Designing a minibinder against an anti-sigma regulatory factor

A tryptophan sat midway along the strand that this target, an anti-sigma regulatory factor (Ser/Thr protein kinase), offered to its binder. Beside the strand ran a helical surface of leucines, a methionine and several charged residues.

Target sequence: MLYGSYPQPPLGAGHLSVEYEPRPAAVGEARAAVRRQLEGWGLADLDDLVDMAERLVSDLASNALRQAATRFRLTLSAAHGILRCEVRDGVGKTVWFELGTCRCAPGLVVGGSFRGAD

Starting binder, 74 residues: QREFRRRRIPLEAANNFLRRNLRPEEQEEERRRGRQFLLRIGARDERRGIEIEAPFIVATPAAAAVALRGVLNQ

Nothing was tested at the bench; all structures and binding outcomes were computed.

At the start, the binder's second strand and the following loop paired backbone to backbone with target Gly92 through Gly100. Binder Phe37 and the third helix covered the helical surface. Each mutant was made from the best design so far and compared with it.

Scoring Arg31 to Glu with Arg35 to Lys suggested better predicted binding. Position 31, in the second helix, made no lasting target contact either way. In the next loop, Lys35 still lay against target Asp48 but lacked the arginine's salt bridge. The contacts did not explain the gain. Both swaps were kept.

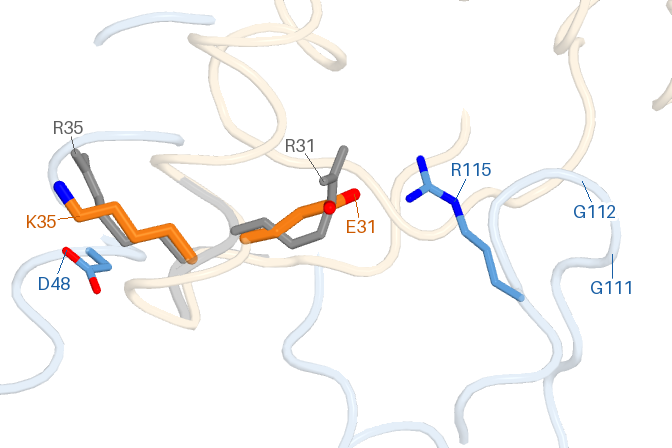
Arg31 to Glu and Arg35 to Lys, with old side chains gray, new ones orange and target residues, including Asp48 and Arg115, blue. These views use one predicted model apiece and draw its polar contacts as dashes; some don't hold up in repeat predictions, and the text doesn't count them.

What Gln36 to Arg, Ile41 to Val and Pro55 to Ser produced was tighter predicted binding. Loop residue Gln36 had only grazed target Cys102, whereas Arg36 rested on it and made a backbone hydrogen bond, perhaps extending the strand pairing. In the strands, position 41 still brushed target Trp96 and Phe97, and position 55 stayed out of contact. The binder also shifted: its Arg33 gained a salt bridge to target Asp48 and its Leu39 met target Phe97 and Leu99, while its Lys35, Leu38 and Phe56 each lost some packing. No swap could be credited alone, and all three were carried forward.

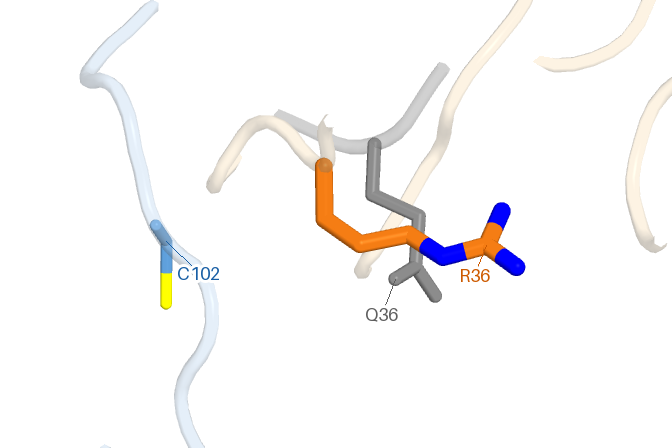
Gln36 to Arg, with target Cys102.

Following Leu11 to His and Leu68 to Gln, the binder was expected to hold the target about as tightly as before. Position 11 lay outside the interface. On the third helix, Leu68 had covered target Leu56, Asp59 and Leu60. Glutamine kept both leucine contacts and hydrogen-bonded to the Leu56 backbone, possibly offsetting its greater polarity. Neither swap was kept.

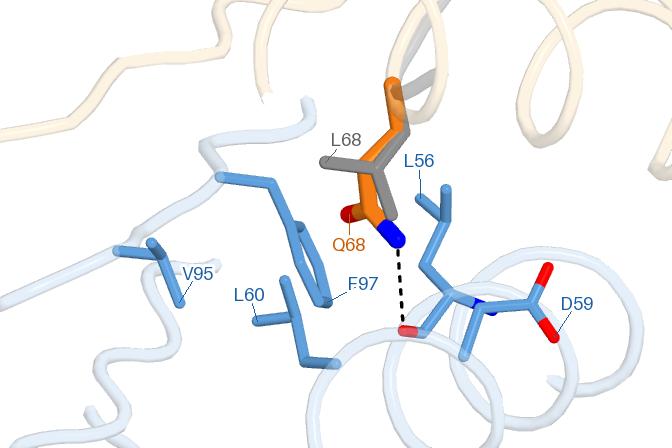
Leu68 to Gln, with target Leu56, Asp59 and Leu60.

The mutant with Arg33 to Ser and Lys35 to Asn roughly kept its predicted affinity. In this loop, Ser33 gave up the salt bridge to target Asp48, while Asn35 made a hydrogen bond to the same residue. One polar contact may have stood in for the other. The swaps were set aside.

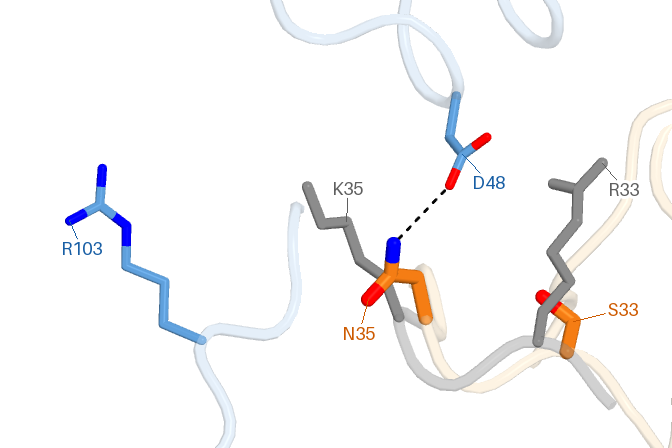
Lys35 to Asn and Arg33 to Ser, with target Asp48 and Arg103.

Asp45 to Gln with Ala59 to Trp: predicted to be a far poorer binder than the best design so far. On the second strand, Gln45 made fuller contact with target Lys93, while loop residue Trp59, despite its bulk, only skimmed target Met52, as alanine had. Binder Lys35 gained a salt bridge to target Asp48, and binder Arg36 lost its backbone bond to target Cys102. The large ring may have strained its loop, but the contacts hardly explained so large a loss. Both swaps were dropped.

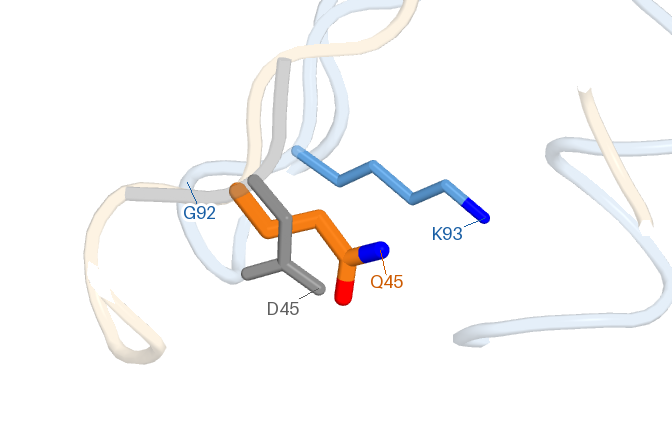
Asp45 to Gln, with target Gly92 and Lys93.

Modelling Arg6 to Glu with Arg36 to Glu suggested poorer binding. Position 6, in the first strand, had no stable contact. Glu36 kept the backbone bond to target Cys102 but lost the packing there and brought a negative charge near target Asp48, making repulsion a plausible cause. Neither swap went forward.

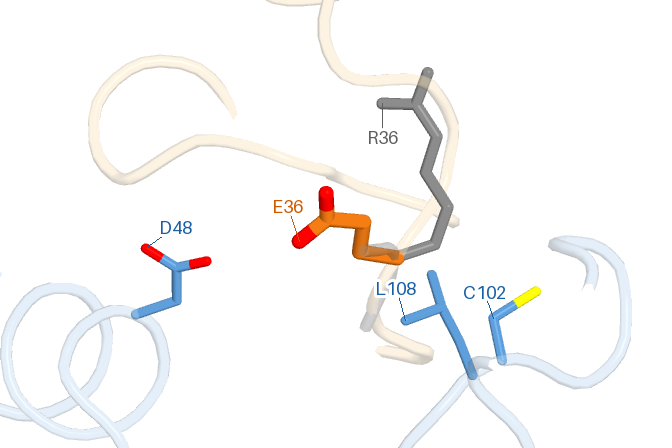
Arg36 to Glu, with target Asp48 and Cys102.

What Gln27 to Met, Arg36 to Pro and Phe37 to Val produced was essentially unaltered computed binding. Position 27, in the second helix, stayed clear of the target. Pro36, which has no backbone NH, lost contact with target Cys102. Phe37 had spanned target Asp48, Leu49, Met52, Leu99 and Thr101, but the smaller valine reached only Met52. Why these losses cost so little was unclear. The swaps were not adopted.

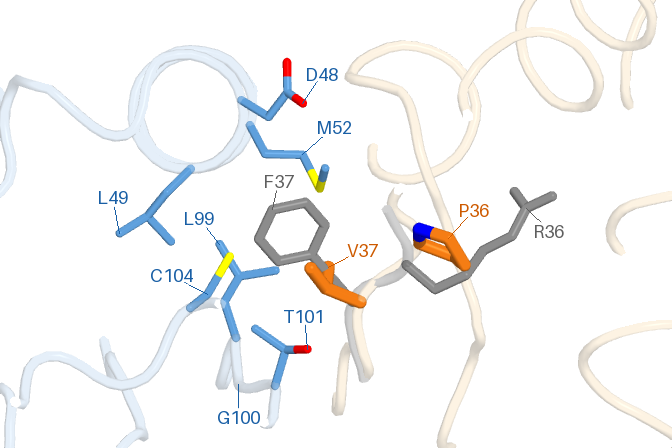
Phe37 to Val and Arg36 to Pro, with target Asp48, Leu49, Met52 and Leu99.

Following Arg36 to Lys, Ile52 to Val and Leu68 to Gln, predicted binding was about as tight as before. Lys36 lost the backbone bond to target Cys102, again suggesting that it was dispensable, and position 52, in the third strand, made no regular contact. Gln68 once more lay on target Leu56 and Leu60 and bonded to the Leu56 backbone. The best design so far stood.

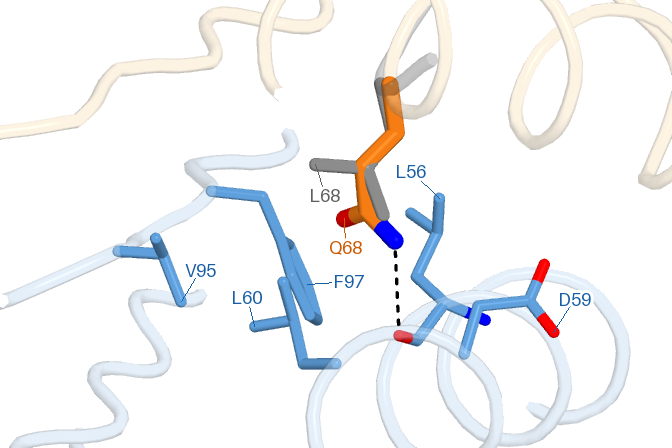
Leu68 to Gln, with target Leu56, Leu60, Val95 and Phe97.

The mutant with Leu38 to Met and Arg40 to Phe kept about the same modelled affinity. Position 38 moved its packing from target Val110 to Cys102, and Phe40 stayed against target Glu98 without the salt bridge. Both strand positions retained their backbone bonds, to target Gly100 and Glu98, which may have mattered more. Neither swap was retained.

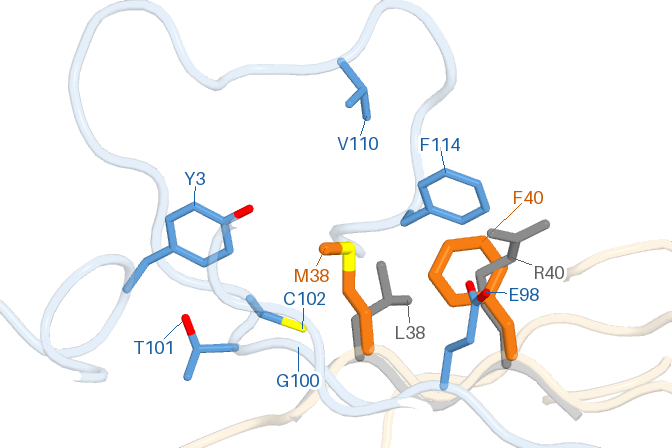
Leu38 to Met and Arg40 to Phe, with target Glu98, Gly100, Cys102 and Val110.

Ala65 to Gly with Leu68 to Arg: expected to be a poorer binder. Gly65 lost most of alanine's contact with target Arg55. Arg68 kept the leucine's packing partners and added a salt bridge and hydrogen bond to target Asp59. Binder Arg69 also paired with Asp59 but approached the like-charged target Arg55. Glycine may have loosened the third helix, or positive charge may have become crowded. Both swaps were discarded.

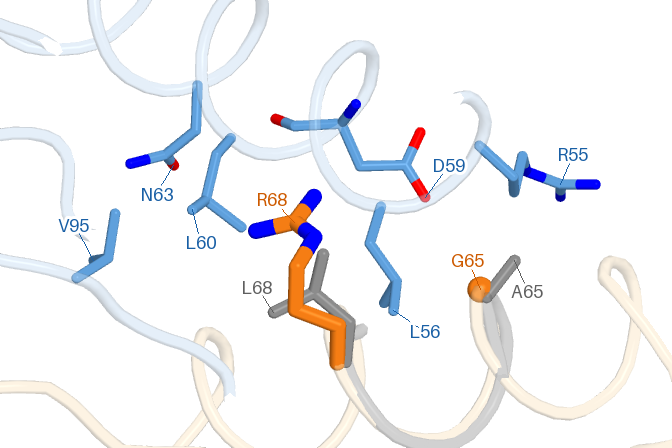
Leu68 to Arg and Ala65 to Gly, with target Arg55, Leu56, Asp59 and Leu60.

Scoring Ala14 to Gly with Ala43 to Met suggested better predicted binding. Position 14, in the first helix, stayed off the target. On the second strand, Ala43 had scarcely reached target Thr94 through Trp96, whereas Met43 settled against Lys93 and Val95. Binder Asp45 also gained packing with that lysine, though binder Arg36 lost its bond to target Cys102 and binder Leu39 left target Phe97. The longer nonpolar side chain plausibly helped, but it was not tested alone. Both swaps were kept.

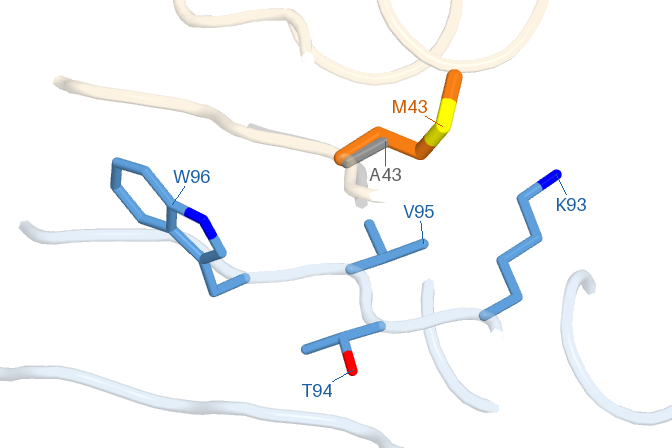
Ala43 to Met, with target Lys93, Thr94, Val95 and Trp96.

What Lys35 to Arg and Phe37 to Met produced was little change in predicted binding. Arg35, like the lysine, only brushed target Asp48. Met37 covered target Asp48, Leu49 and Met52 as the ring had and added Leu99, so a flexible nonpolar chain seemed an adequate substitute. Neither swap was taken up.

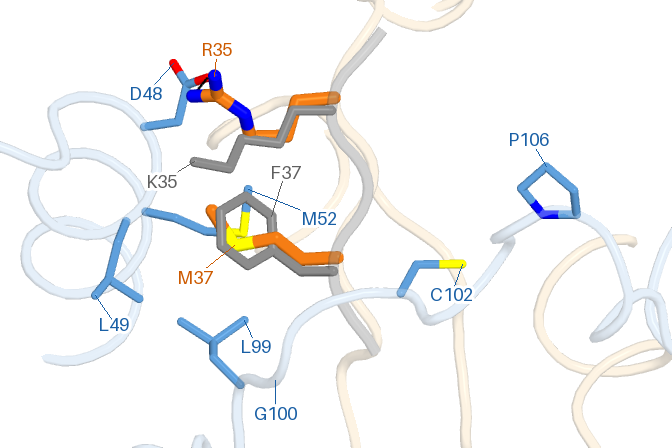
Phe37 to Met and Lys35 to Arg, with target Asp48, Leu49, Met52 and Leu99.

Following Phe37 to Leu and Glu46 to Asp, the binder was expected to bind about equally well. Leu37 held on to target Met52 and traded Asp48 and Leu49 for Leu99 and Thr101. Loop residue Asp46, though shorter, preserved the packing and backbone bond with target Gly92. The swaps were left out.

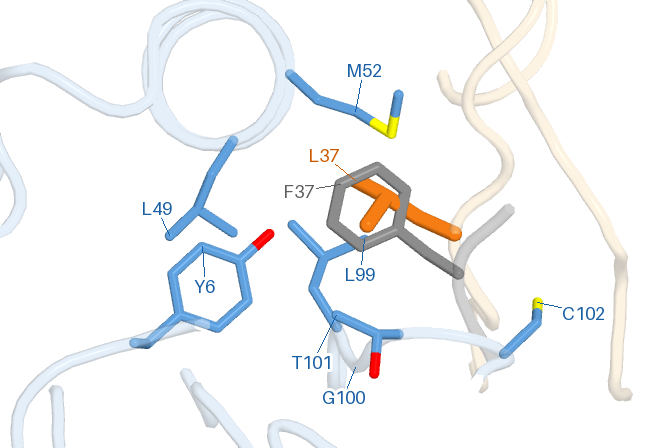
Phe37 to Leu, with target Met52, Leu99 and Thr101.

The mutant with Met43 to Leu and Arg69 to Leu roughly kept its computed affinity. Leu43 still met target Lys93 but no longer Val95, while Leu69 removed a third-helix positive charge from beside target Arg55. A loss and a gain may have cancelled. Neither swap was kept.

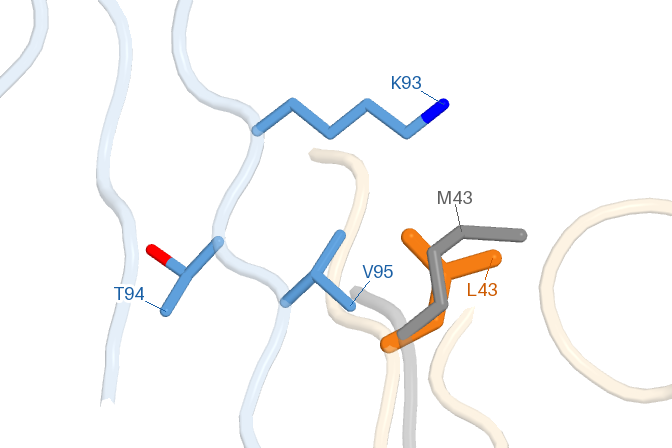
Met43 to Leu, with target Lys93, Thr94 and Val95.

Lys35 to Arg with Thr60 to Gly: predicted to be on par with the best design so far. Both loop positions stayed marginal, Arg35 grazing target Leu46 and Asp48, and Gly60 target Met52. Binder Arg33 gained a salt bridge to target Asp51 and binder Leu39 regained target Phe97, without evident benefit. The swaps went no further.

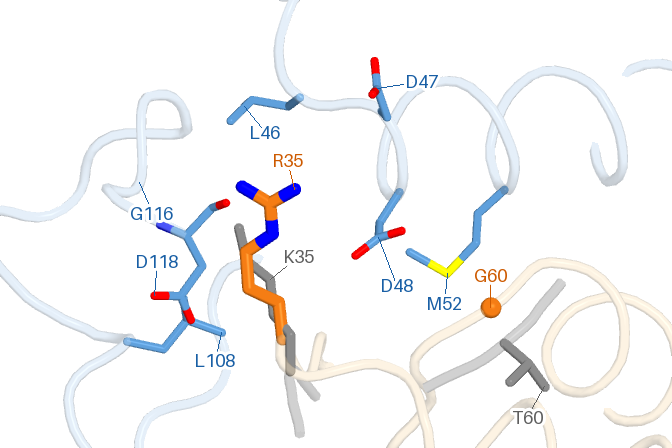
Lys35 to Arg and Thr60 to Gly, with target Leu46, Asp48 and Met52.

Modelling Leu38 to Tyr with Thr60 to Tyr suggested poorer binding. Tyr38 kept the backbone bond to target Gly100, and Tyr60 touched target Met52 as lightly as threonine had. The rings added bulk without new packing, but the contacts gave no clear cause for the loss. Both swaps were dropped.

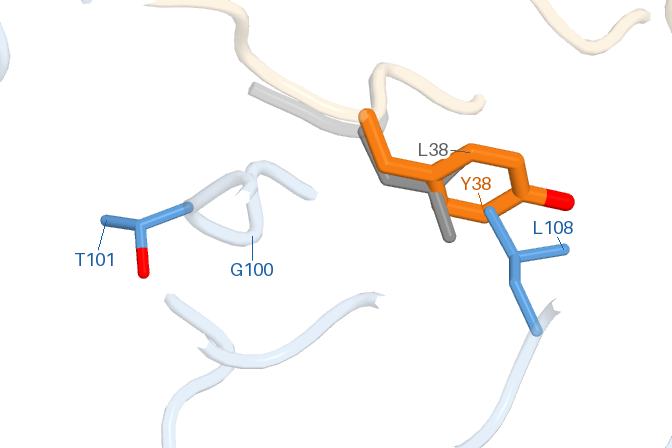
Leu38 to Tyr, with target Gly100, Thr101 and Leu108.

What Ala65 to Glu and Leu72 to Ile produced was much the same predicted binding. On the third helix, Glu65 formed a salt bridge with target Arg55 but sat near target Asp59, so attraction and repulsion may have balanced. Ile72 lay against target Asn63 and Val95 as leucine had. Binder Arg36 regained its bond to target Cys102, and binder Asp45 slipped off target Lys93. Neither swap was adopted.

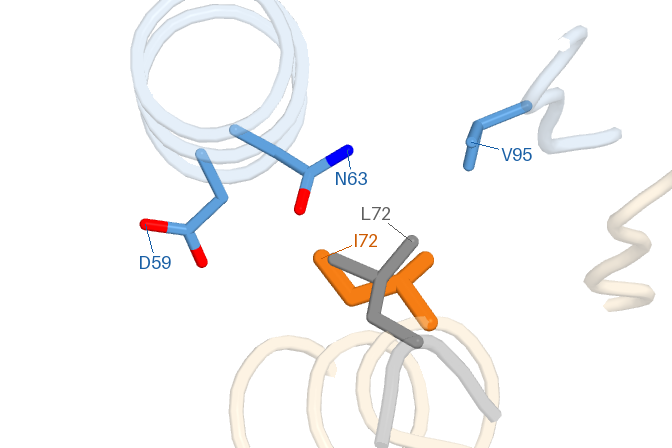
Leu72 to Ile, with target Asp59, Asn63 and Val95.

Following Leu39 to Asn, Ile57 to Arg and Leu72 to Glu, the binder was predicted to bind far less tightly. Asn39 remained against target Leu99, and Glu72 against target Asn63 and Val95, with a new hydrogen bond to Lys93. On the third strand, Arg57 lost a faint contact with target Cys102. Binder Val41 gained packing, while binder Asp45 and Leu68 lost some. Placing polar groups on nonpolar surface probably carried a cost in shedding water, though no swap was isolated. All three were discarded.

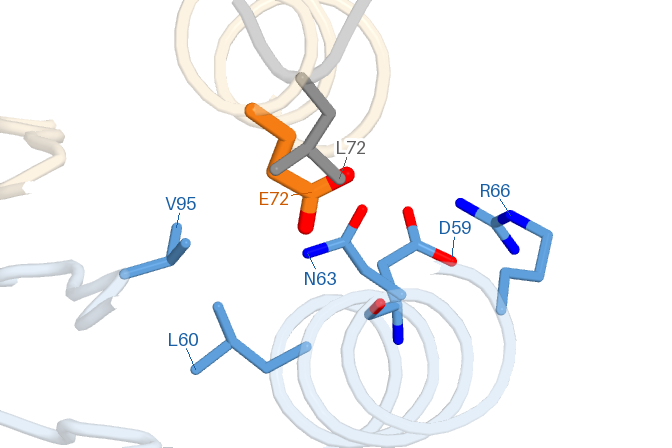
Leu72 to Glu, with target Leu60, Asn63 and Val95.

The mutant with Lys35 to Arg and Val41 to Ile, both returns to starting residues, roughly kept its predicted affinity. Arg35 formed a salt bridge with target Asp48 as binder Arg33 lost its own, apparently an even exchange. Ile41 still only skimmed target Trp96 and Phe97, and binder Arg36 and Leu39 recovered their contacts with target Cys102 and Phe97. Neither swap was kept.

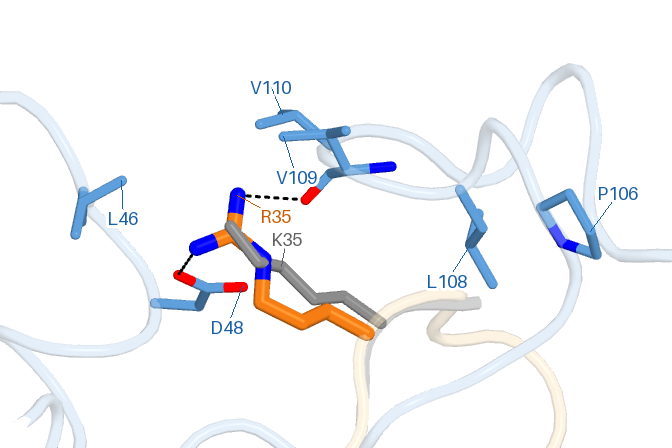
Lys35 to Arg, with target Leu46 and Asp48.

The best design overall carried Ala14 to Gly, Arg31 to Glu, Arg35 to Lys, Gln36 to Arg, Ile41 to Val, Ala43 to Met and Pro55 to Ser. It was predicted to bind far better than the start, with a confidently modelled interface.

Final sequence: QREFRRRRIPLEAGNNFLRRNLRPEEQEEEERRGKRFLLRVGMRDERRGIEIEASFIVATPAAAAVALRGVLNQ

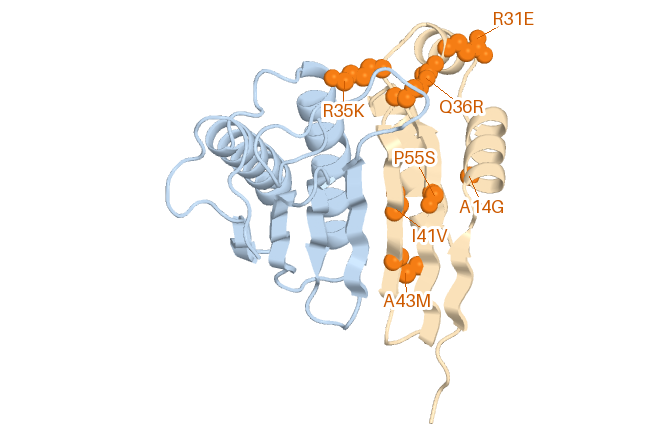
The whole final complex, with the target pale blue, the binder pale orange and side chains that differ from the start as orange spheres.

The predictions favored a binder that paired its backbone, at positions 38, 40, 42, 44 and 46, with target Gly100, Glu98, Trp96, Thr94 and Gly92. Alongside, they favored nonpolar side chains: Leu39 against target Leu99, Met43 (or leucine) toward target Lys93 and Val95, and Phe, Met, Leu or Val at 37 against target Met52. On the third helix, Pro61, Ala64 and Ala65 covered the surface around target Met52 and Arg55, position 68 accepted leucine or glutamine, and position 72 leucine or isoleucine. In the loop near target Asp48, a positive or neutral hydrogen-bonding partner was suitable.

The things to avoid, each inferred from combined swaps, were an acid at binder position 36, polar replacements for Leu39 and Leu72, large rings at 59 and 60, and glycine at 65 together with arginine at 68. Extra salt bridges were no reliable route to better predicted binding.